# Reshaping an antibody against a TfoX N-terminal domain

The surface covered by this antibody Fv combined a hydrophobic patch of methionines and aromatic rings with flexible loops and basic side chains. It belonged to the target, a bacterial TfoX N-terminal domain-containing protein. The structures and binding effects described here all came from computation, with nothing measured in the laboratory.

Target sequence: MPNDHQKPKPKKAKIKDPNAEHFFQLLDAQSPTTSRAMFGGYGFYSEGGPMYALYAIDQVYFKVDDANRPHFESAGQGPFIWDGGEKPTAMSYFSIPSEDWQNPDKLIEWITLAQQAADRAAAKNPKKKPRKIP

Starting antibody: VH: QVQLVQSGAEMKKPGASVKVSCKASGYTFEDYYIHWVRQAPGQGLEWMGWIFPELGMTNYAQKFQDWVTMTRDTSINTAYMELRLRSDDTAVYYCAREVEDDDVPGLGDWGQGTLVTVSS VL: DIQMTQSPSFLSASVGDRVTITCRASQGIKNYLAWYQQKPGKAPKLLIYAASILQRGVPSRFGGSGSGTEFTLTISSLQPEDFATYYCQQRLGKTSTFGPGTKVEIK

Co-folded model of the target and the binder:
């Protein structure tokens, strides 16, 4: 092979938490993903697109909306709870069954559900609507 | 280039609320923390809290926990700080954007400030 | 909340002097510290982040050092435009705190 002696450049290493890096690699293997550091965690984005998952407190949570919520609830999964504000707040990001991280066919299903929710939210973004001229 | 443009000065009485806006341009609004910082006349800077616009997550300084509400409207790239006013809340209120999303934080872009005067 | 102190509260120096301002945190904050310059009537301007990294566009006479609980801002050769108040800010964890400020006057 012409590049046997030249390794491909690794993806830019943004993730310092090894557990978060592990989850990032699992997601990226199924669907091209980028990451961004946040308070106490990371956001995971579709390549060139919206955030569809987040990592906090050693877990990954996937974006949920009214259309995909039943899939998560029927699997017994619940929301990420942010407790830093005025009161604990349930976010629209739900866990998935831990065993499904080791099952690529299941994992891509969860990723697809989350990416579709993120895409629906992005499609409602008025930045893509005509602006009123000042 | 990044701009944060704040709403105009306000005059209020104790017990009223004020809602200061901070309209962002020149970057992807959802991706960066917005902090609110105030400064009473002749005094130092006082951190009030932050909001992460993508998620709407907030975190407030303990002093402000029961008094401030920070929100945003991602459809118009605008962050808001609403404060239930007491007589000692006269200050200039700034919004500021955290720079460098995966490095150590710094507030690299600032709004022009909004003077809120509370008089009885 | 993490408490921040600064020393001195006030200093007067001549153009060309080396000026050192100290900021102390009540607990370890790693290198999660920033320095700001504020001139009267204006918003603060970020000088240094991550304790020692100079913000783009800031003159090289400014430098920062320290980690953990003690940090310094140094101006190697004070200029007339450096008359301002300087604030440190920590941002470890969920919250942030500014120091009380150091006012620098030019003699």
């Amino acid at each position: 092979m012409p590049n046997d002696h030249q390794k491909p450049k690794p993806k830019k290493a943004k993730i310092k938490d090894p557990n978060a890096e592990h989850f990032f690699q699992l997601l990226d293997a199924q669907s091209p993903t980028t990451s961004r550091a946040m308070f106490g965690g990371y956001g995971f984005y579709s390549e060139g697109g919206p955030m569809y998952a987040l990592y906090a407190i050693d877990q990954v949570y996937f974006k949920v909306d009214d259309a995909n919520r039943p899939h998560f609830e029927s699997a017994g999964q619940g929301p990420f709870i942010w407790d830093g504000g005025e009161k604990p707040t349930a976010m629209s990001y739900f866990s998935i069954p831990s065993e499904d991280w080791q099952n690529p066919d299941k994992l891509i299903e969860w990723i697809t559900l989350a990416q579709q929710a993120a895409d629906r939210a992005a499609a409602k973004n008025p930045k893509k609507k005509p602006r009123k001229i000042p | 280039q990044v701009q944060l443009v704040q709403s105009g000065a306000e005059m209020k009485k104790p017990g009223a609320s004020v809602k200061v806006s901070c309209k962002a341009s020149g970057y992807t609004f959802e991706d960066y923390y917005i902090h609110w910082v105030r400064q009473a006349p002749g005094q130092g800077l006082e951190w009030m809290g932050w909001i992460f616009p993508e998620l709407g997550m907030t975190n407030y300084a303990q002093k402000f926990q029961d008094w401030v509400t920070m929100t945003r409207d991602t459809s118009i790239n605008t962050a808001y700080m609403e404060l239930r006013l007491r007589s000692d809340d006269t200050a200039v209120y700034y919004c500021a954007r955290e720079v460098e999303d995966d490095d150590v934080p710094g507030l690299g872009d600032w709004g022009q400030g909004t003077l809120v005067t509370v008089s009885s | 909340d993490i408490q921040m102190t600064q020393s001195p509260s006030f200093l007067s120096a001549s153009v060309g002097d080396r000026v050192t301002i100290t900021c102390r945190a009540s607990q370890g904050i790693k290198n999660y510290l920033a320095w700001y310059q504020q001139k009267p009537g204006k918003a603060p301007k970020l000088l240094i982040y991550a304790a020692s990294i100079l913000q783009r566009g800031v003159p090289s006479r400014f430098g920062g050092s320290g980690s953990g609980t003690e940090f310094t801002l140094t101006i190697s050769s004070l200029q007339p435009e450096d008359f301002a108040t300087y604030y440190c800010q920590q941002r470890l964890g969920k919250t942030s705190t500014f120091g009380p400020g150091t006012k620098v006057e030019i003699k």

Residues are numbered sequentially along each chain, not by an antibody numbering scheme. At the start, heavy-chain Tyr33, Trp50, Phe52, Leu55 and Met57 covered the patch, which included target Met38, Phe39, Trp82, Met91 and Tyr93. Each step was compared with the working design, the best one up to that point.

## 1. Heavy-chain Y33L

Y33L, in CDR-H1, was computed to be favorable and entered the working design. The tyrosine had packed against target Met38 and Phe39 and hydrogen-bonded to the Phe39 backbone, whereas leucine only grazed Phe39.

The smaller side chain may have let its neighbors settle. Heavy-chain Phe52 reached target Phe39, and heavy-chain Asp31 and Tyr32 gained a salt bridge and a hydrogen bond, respectively, to target Arg36. Heavy-chain Leu55 lost touch with target Met51.

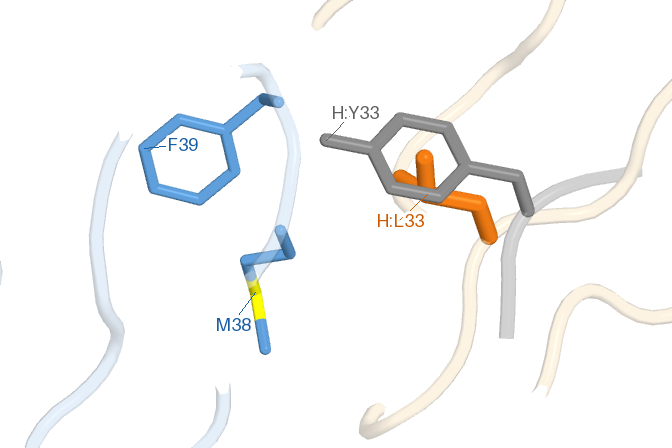
Heavy-chain Y33L, with the old side chain in gray, the new one in orange, and target Met38 and Phe39 in blue. In every panel, a dashed line is a polar contact in that particular model; some don't hold up in repeat predictions, and the text doesn't count them.

## 2. Heavy-chain L55M

With L55M in CDR-H2, predicted affinity stayed about the same, so leucine remained. Leucine had rested on target Tyr93, and the longer, flexible methionine also reached Leu54 and Met91. Heavy-chain Asp103, however, stopped packing against target Lys16, which may have offset the wider coverage.

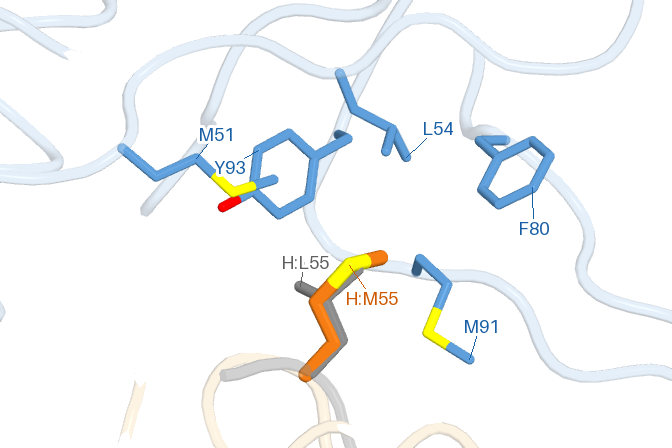
Heavy-chain L55M among target Met51, Leu54, Phe80, Met91 and Tyr93.

## 3. Heavy-chain D103E

Computed binding went up with D103E in CDR-H3, and the mutation was kept. Glutamate preserved the aspartate's hydrogen bonds to target Tyr42 and the Lys16 backbone, along with its packing against Lys16 and Ala37. It added packing against target Ile15 and Tyr42. The extra methylene probably improved the fit while leaving the carboxylate within reach of its partners.

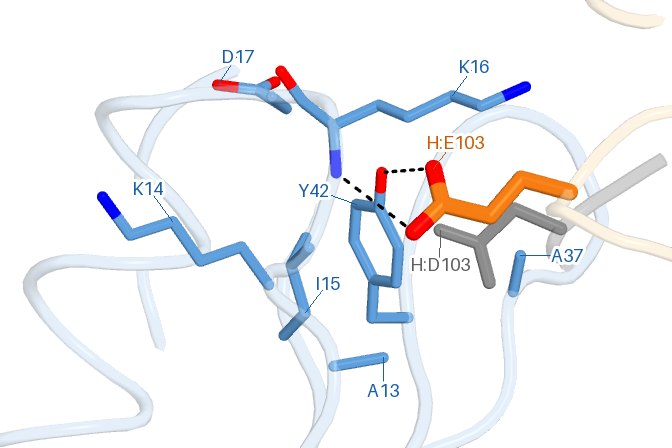
Heavy-chain D103E near target Ile15, Lys16, Ala37 and Tyr42.

## 4. Heavy-chain Y32F

Y32F was predicted to destabilize the complex and was dropped. Both rings lay against target Arg36, but the antibody shifted on the target. Heavy-chain Asp102 and Glu103 lost hydrogen bonds to target Lys16, and Glu103 left target Ile15, though it gained a salt bridge to Lys16. Removing the hydroxyl may have deprived the arginine of a useful polar neighbor.

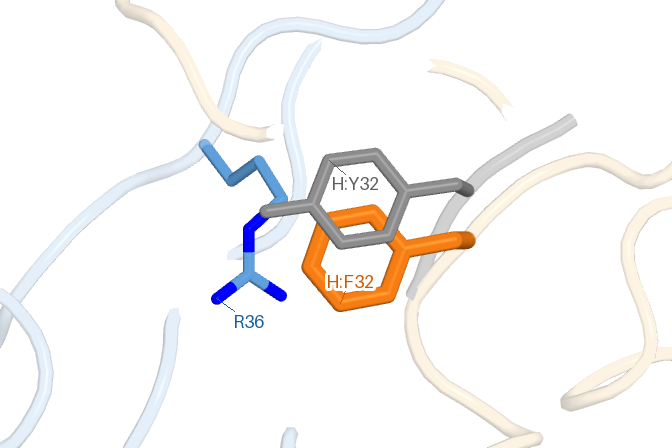
Heavy-chain Y32F beside target Arg36.

## 5. Heavy-chain M57S

Predicted affinity decreased sharply with M57S, which was discarded. This CDR-H2 methionine had nestled against target Phe39, Trp82 and Met91. With serine, the complex could no longer be modelled with confidence, so no new contacts could be assigned. A short polar side chain presumably could not fill that hydrophobic space.

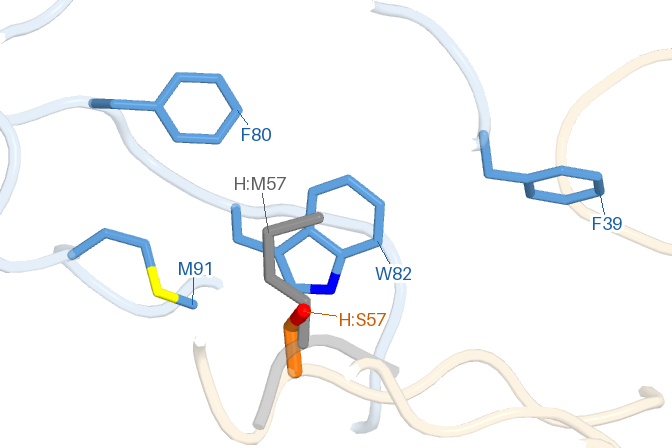
Heavy-chain M57S with target Phe39, Phe80, Trp82 and Met91.

## 6. Heavy-chain D31S

D31S, in CDR-H1, was expected to hurt binding and was not retained. Aspartate had made a backbone hydrogen bond to target Arg36 and packed against Tyr45, while serine only brushed these residues and Met38.

Heavy-chain Glu54 and Leu55 gained hydrophobic contacts, but heavy-chain Asp102 and Glu103 lost hydrogen bonds to target Lys16. An acid near the target's arginine may have helped hold the antibody in position.

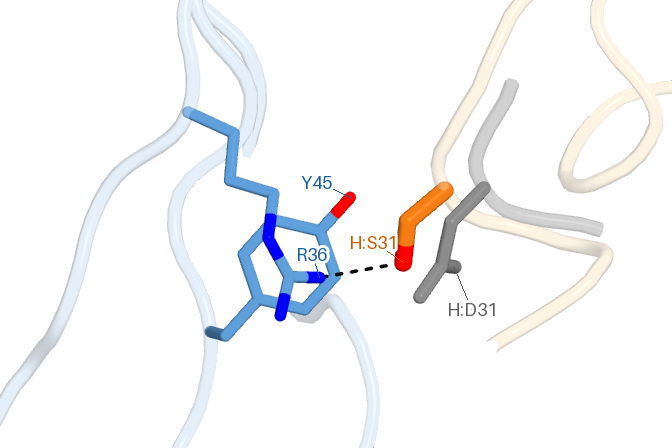
Heavy-chain D31S next to target Arg36 and Tyr45.

## 7. Heavy-chain Y32H

Y32H was predicted to stabilize the complex and joined the working design. Histidine touched target Arg36 more lightly than tyrosine had, so the contacts did not explain the gain. Taken with the phenylalanine result, it suggested that a ring able to hydrogen-bond suited this position better than a purely hydrophobic one.

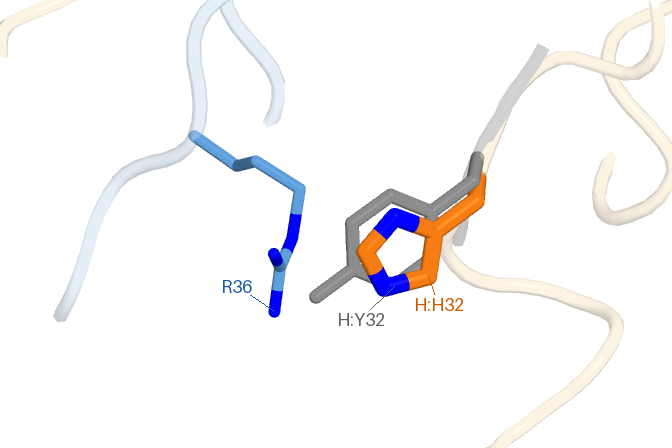
Heavy-chain Y32H alongside target Arg36.

## 8. Light-chain R91K

Computed binding went down with R91K in CDR-L3, and arginine stayed. It had only skimmed target Phe39, and lysine made no lasting contact.

The heavy chain's contacts also changed. Its Leu33 and Asp101 gained contacts with target Phe39 and Ala37, respectively, while its Asp102 and Glu103 lost hydrogen bonds to target Lys16. Glu103 gained a salt bridge there but left Ala37. Since lysine kept the charge, arginine's broad, flat guanidinium group may have supported the neighboring loops.

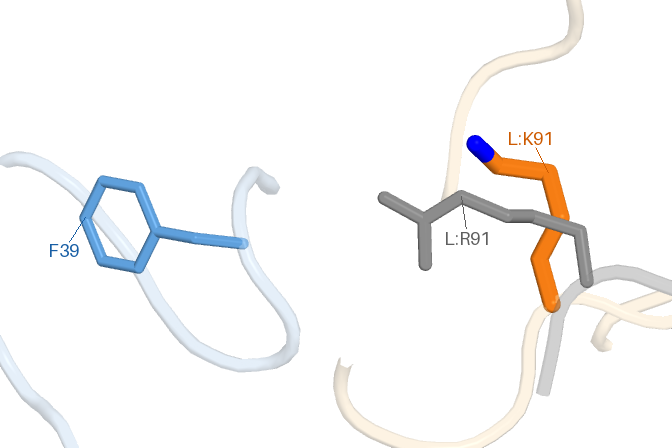
Light-chain R91K near target Phe39.

## 9. Heavy-chain L55F

L55F was computed to be strongly unfavorable and was set aside. Phenylalanine kept leucine's contacts with target Leu54 and Tyr93 and added Met51 and Met91, but the antibody's placement changed. Flexible methionine had been tolerated here, so the rigid ring probably could not fit without displacing its surroundings.

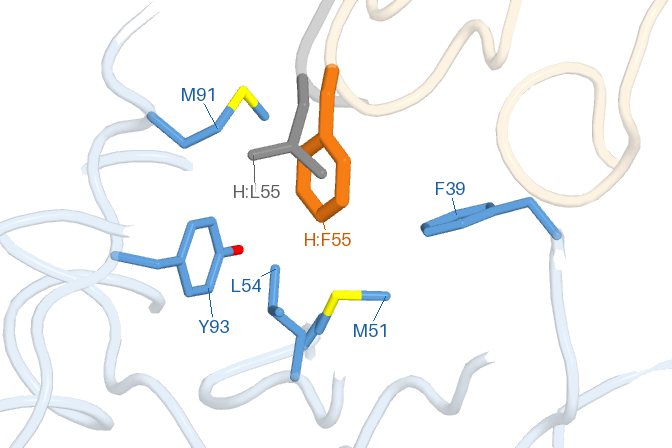
Heavy-chain L55F amid target Phe39, Met51, Leu54, Met91 and Tyr93.

## 10. Heavy-chain D101E

D101E left computed binding essentially unchanged, and the working design kept aspartate. Neither acid held a persistent target contact from this CDR-H3 position, so the added length apparently had nothing to engage.

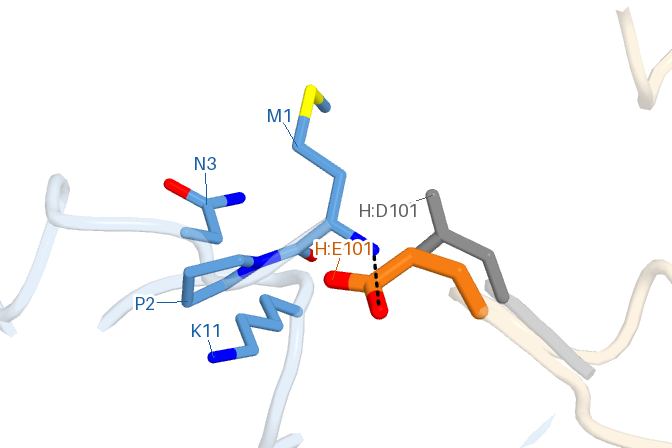
Heavy-chain D101E with target Met1, Pro2, Asn3 and Lys11.

## 11. Light-chain Y32R

Y32R, in CDR-L1, was predicted to be roughly neutral and was not adopted. Tyrosine had made only a glancing contact with target Lys16, and arginine made none that lasted. Such a marginal contact was evidently easy to give up.

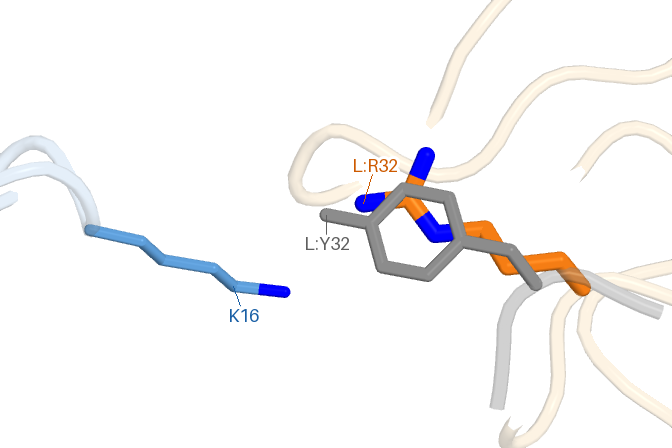
Light-chain Y32R near target Lys16.

## 12. Heavy-chain E30V+V104A

Together, E30V+V104A caused a large decrease in predicted affinity, and neither was kept. In CDR-H1, valine could not replace the glutamate's salt bridge to target Lys127. In CDR-H3, alanine lost the valine's faint contact with target Lys16.

Heavy-chain Tyr60 also let go of the target's Gly84–Glu86 loop, although heavy-chain Leu55 gained target Met91. The broken salt bridge was a plausible cause, but neither mutation was tested alone.

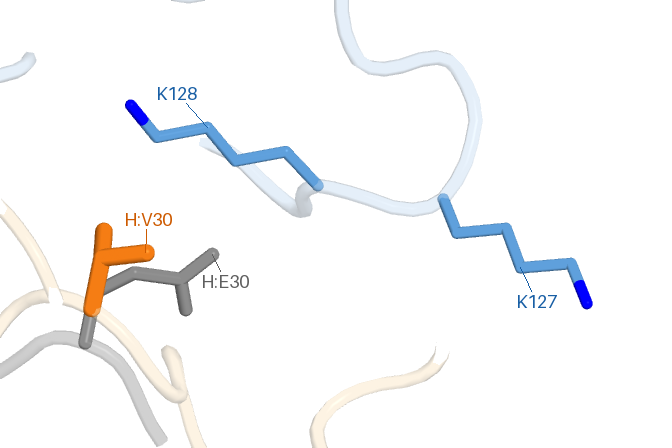
Heavy-chain E30V beside target Lys127 and Lys128.

## 13. Heavy-chain G56D+G108A

G56D+G108A was expected to help binding, and both mutations were carried forward. Neither position, in CDR-H2 and CDR-H3 respectively, contacted the target steadily before or after. The new contact was between light-chain Tyr49 and target Met1. Replacing glycines can restrict loop motion, which might explain the gain, but their separate contributions remained unknown.

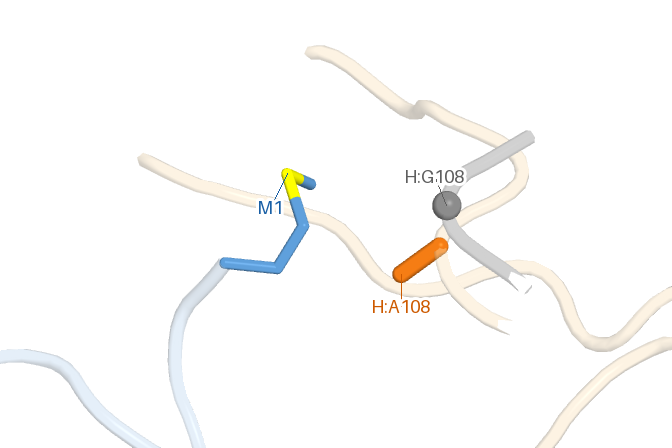
Heavy-chain G108A with target Met1.

## 14. Heavy-chain E103D

Predicted affinity decreased with the reversion E103D, so glutamate stayed. Aspartate made the same kinds of contact with target Lys16, Ala37 and Tyr42, but neighboring heavy-chain Asp102 lost its salt bridge to Lys16. Consistent with step 3, the longer acid seemed to seat this loop better.

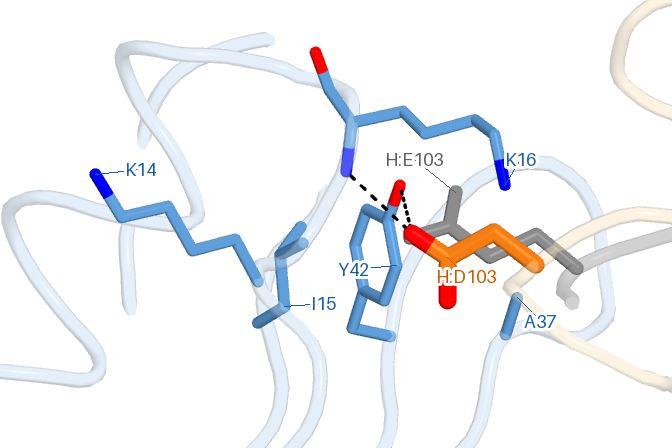
Heavy-chain E103D near target Lys14, Ile15, Lys16, Ala37 and Tyr42.

## The resulting antibody

The best design carried heavy-chain Y32H+Y33L+G56D+D103E+G108A. Its predicted binding was far better than that of the starting antibody, and its interface was modelled with confidence.

Final antibody: VH: QVQLVQSGAEMKKPGASVKVSCKASGYTFEDHLIHWVRQAPGQGLEWMGWIFPELDMTNYAQKFQDWVTMTRDTSINTAYMELRLRSDDTAVYYCAREVEDDEVPGLADWGQGTLVTVSS VL: DIQMTQSPSFLSASVGDRVTITCRASQGIKNYLAWYQQKPGKAPKLLIYAASILQRGVPSRFGGSGSGTEFTLTISSLQPEDFATYYCQQRLGKTSTFGPGTKVEIK

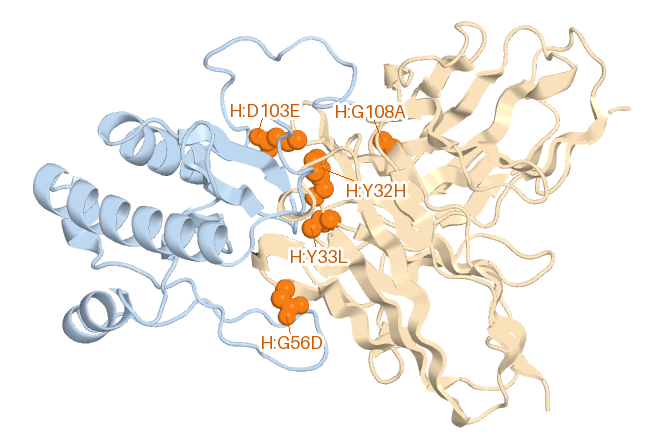
The whole final complex, with the target in pale blue, the antibody in pale orange, and side chains that differ from the start as orange spheres.

## What the predictions favored

At the hydrophobic patch, the predictions favored heavy-chain Met57 against target Phe39, Trp82 and Met91, flanked by heavy-chain Trp50 and Phe52, which were never varied. Leucine was preferred to tyrosine at heavy-chain position 33, and position 55 accepted leucine or methionine.

Around the patch, they favored polar partners on the heavy chain: Asp31 and His32 near target Arg36, and Glu103 against target Lys16 and Tyr42. Heavy-chain Glu30 and Asp102 supplied modelled salt bridges to target Lys127 and Lys16. Light-chain Arg91 and the heavy-chain Asp56 and Ala108 pair were also preferred, despite little direct contact.

The heavy-chain changes to avoid were serine at 57 or 31, phenylalanine at 55 or 32, a shorter acid at 103, and E30V+V104A. Lysine at light-chain position 91 was likewise disfavored.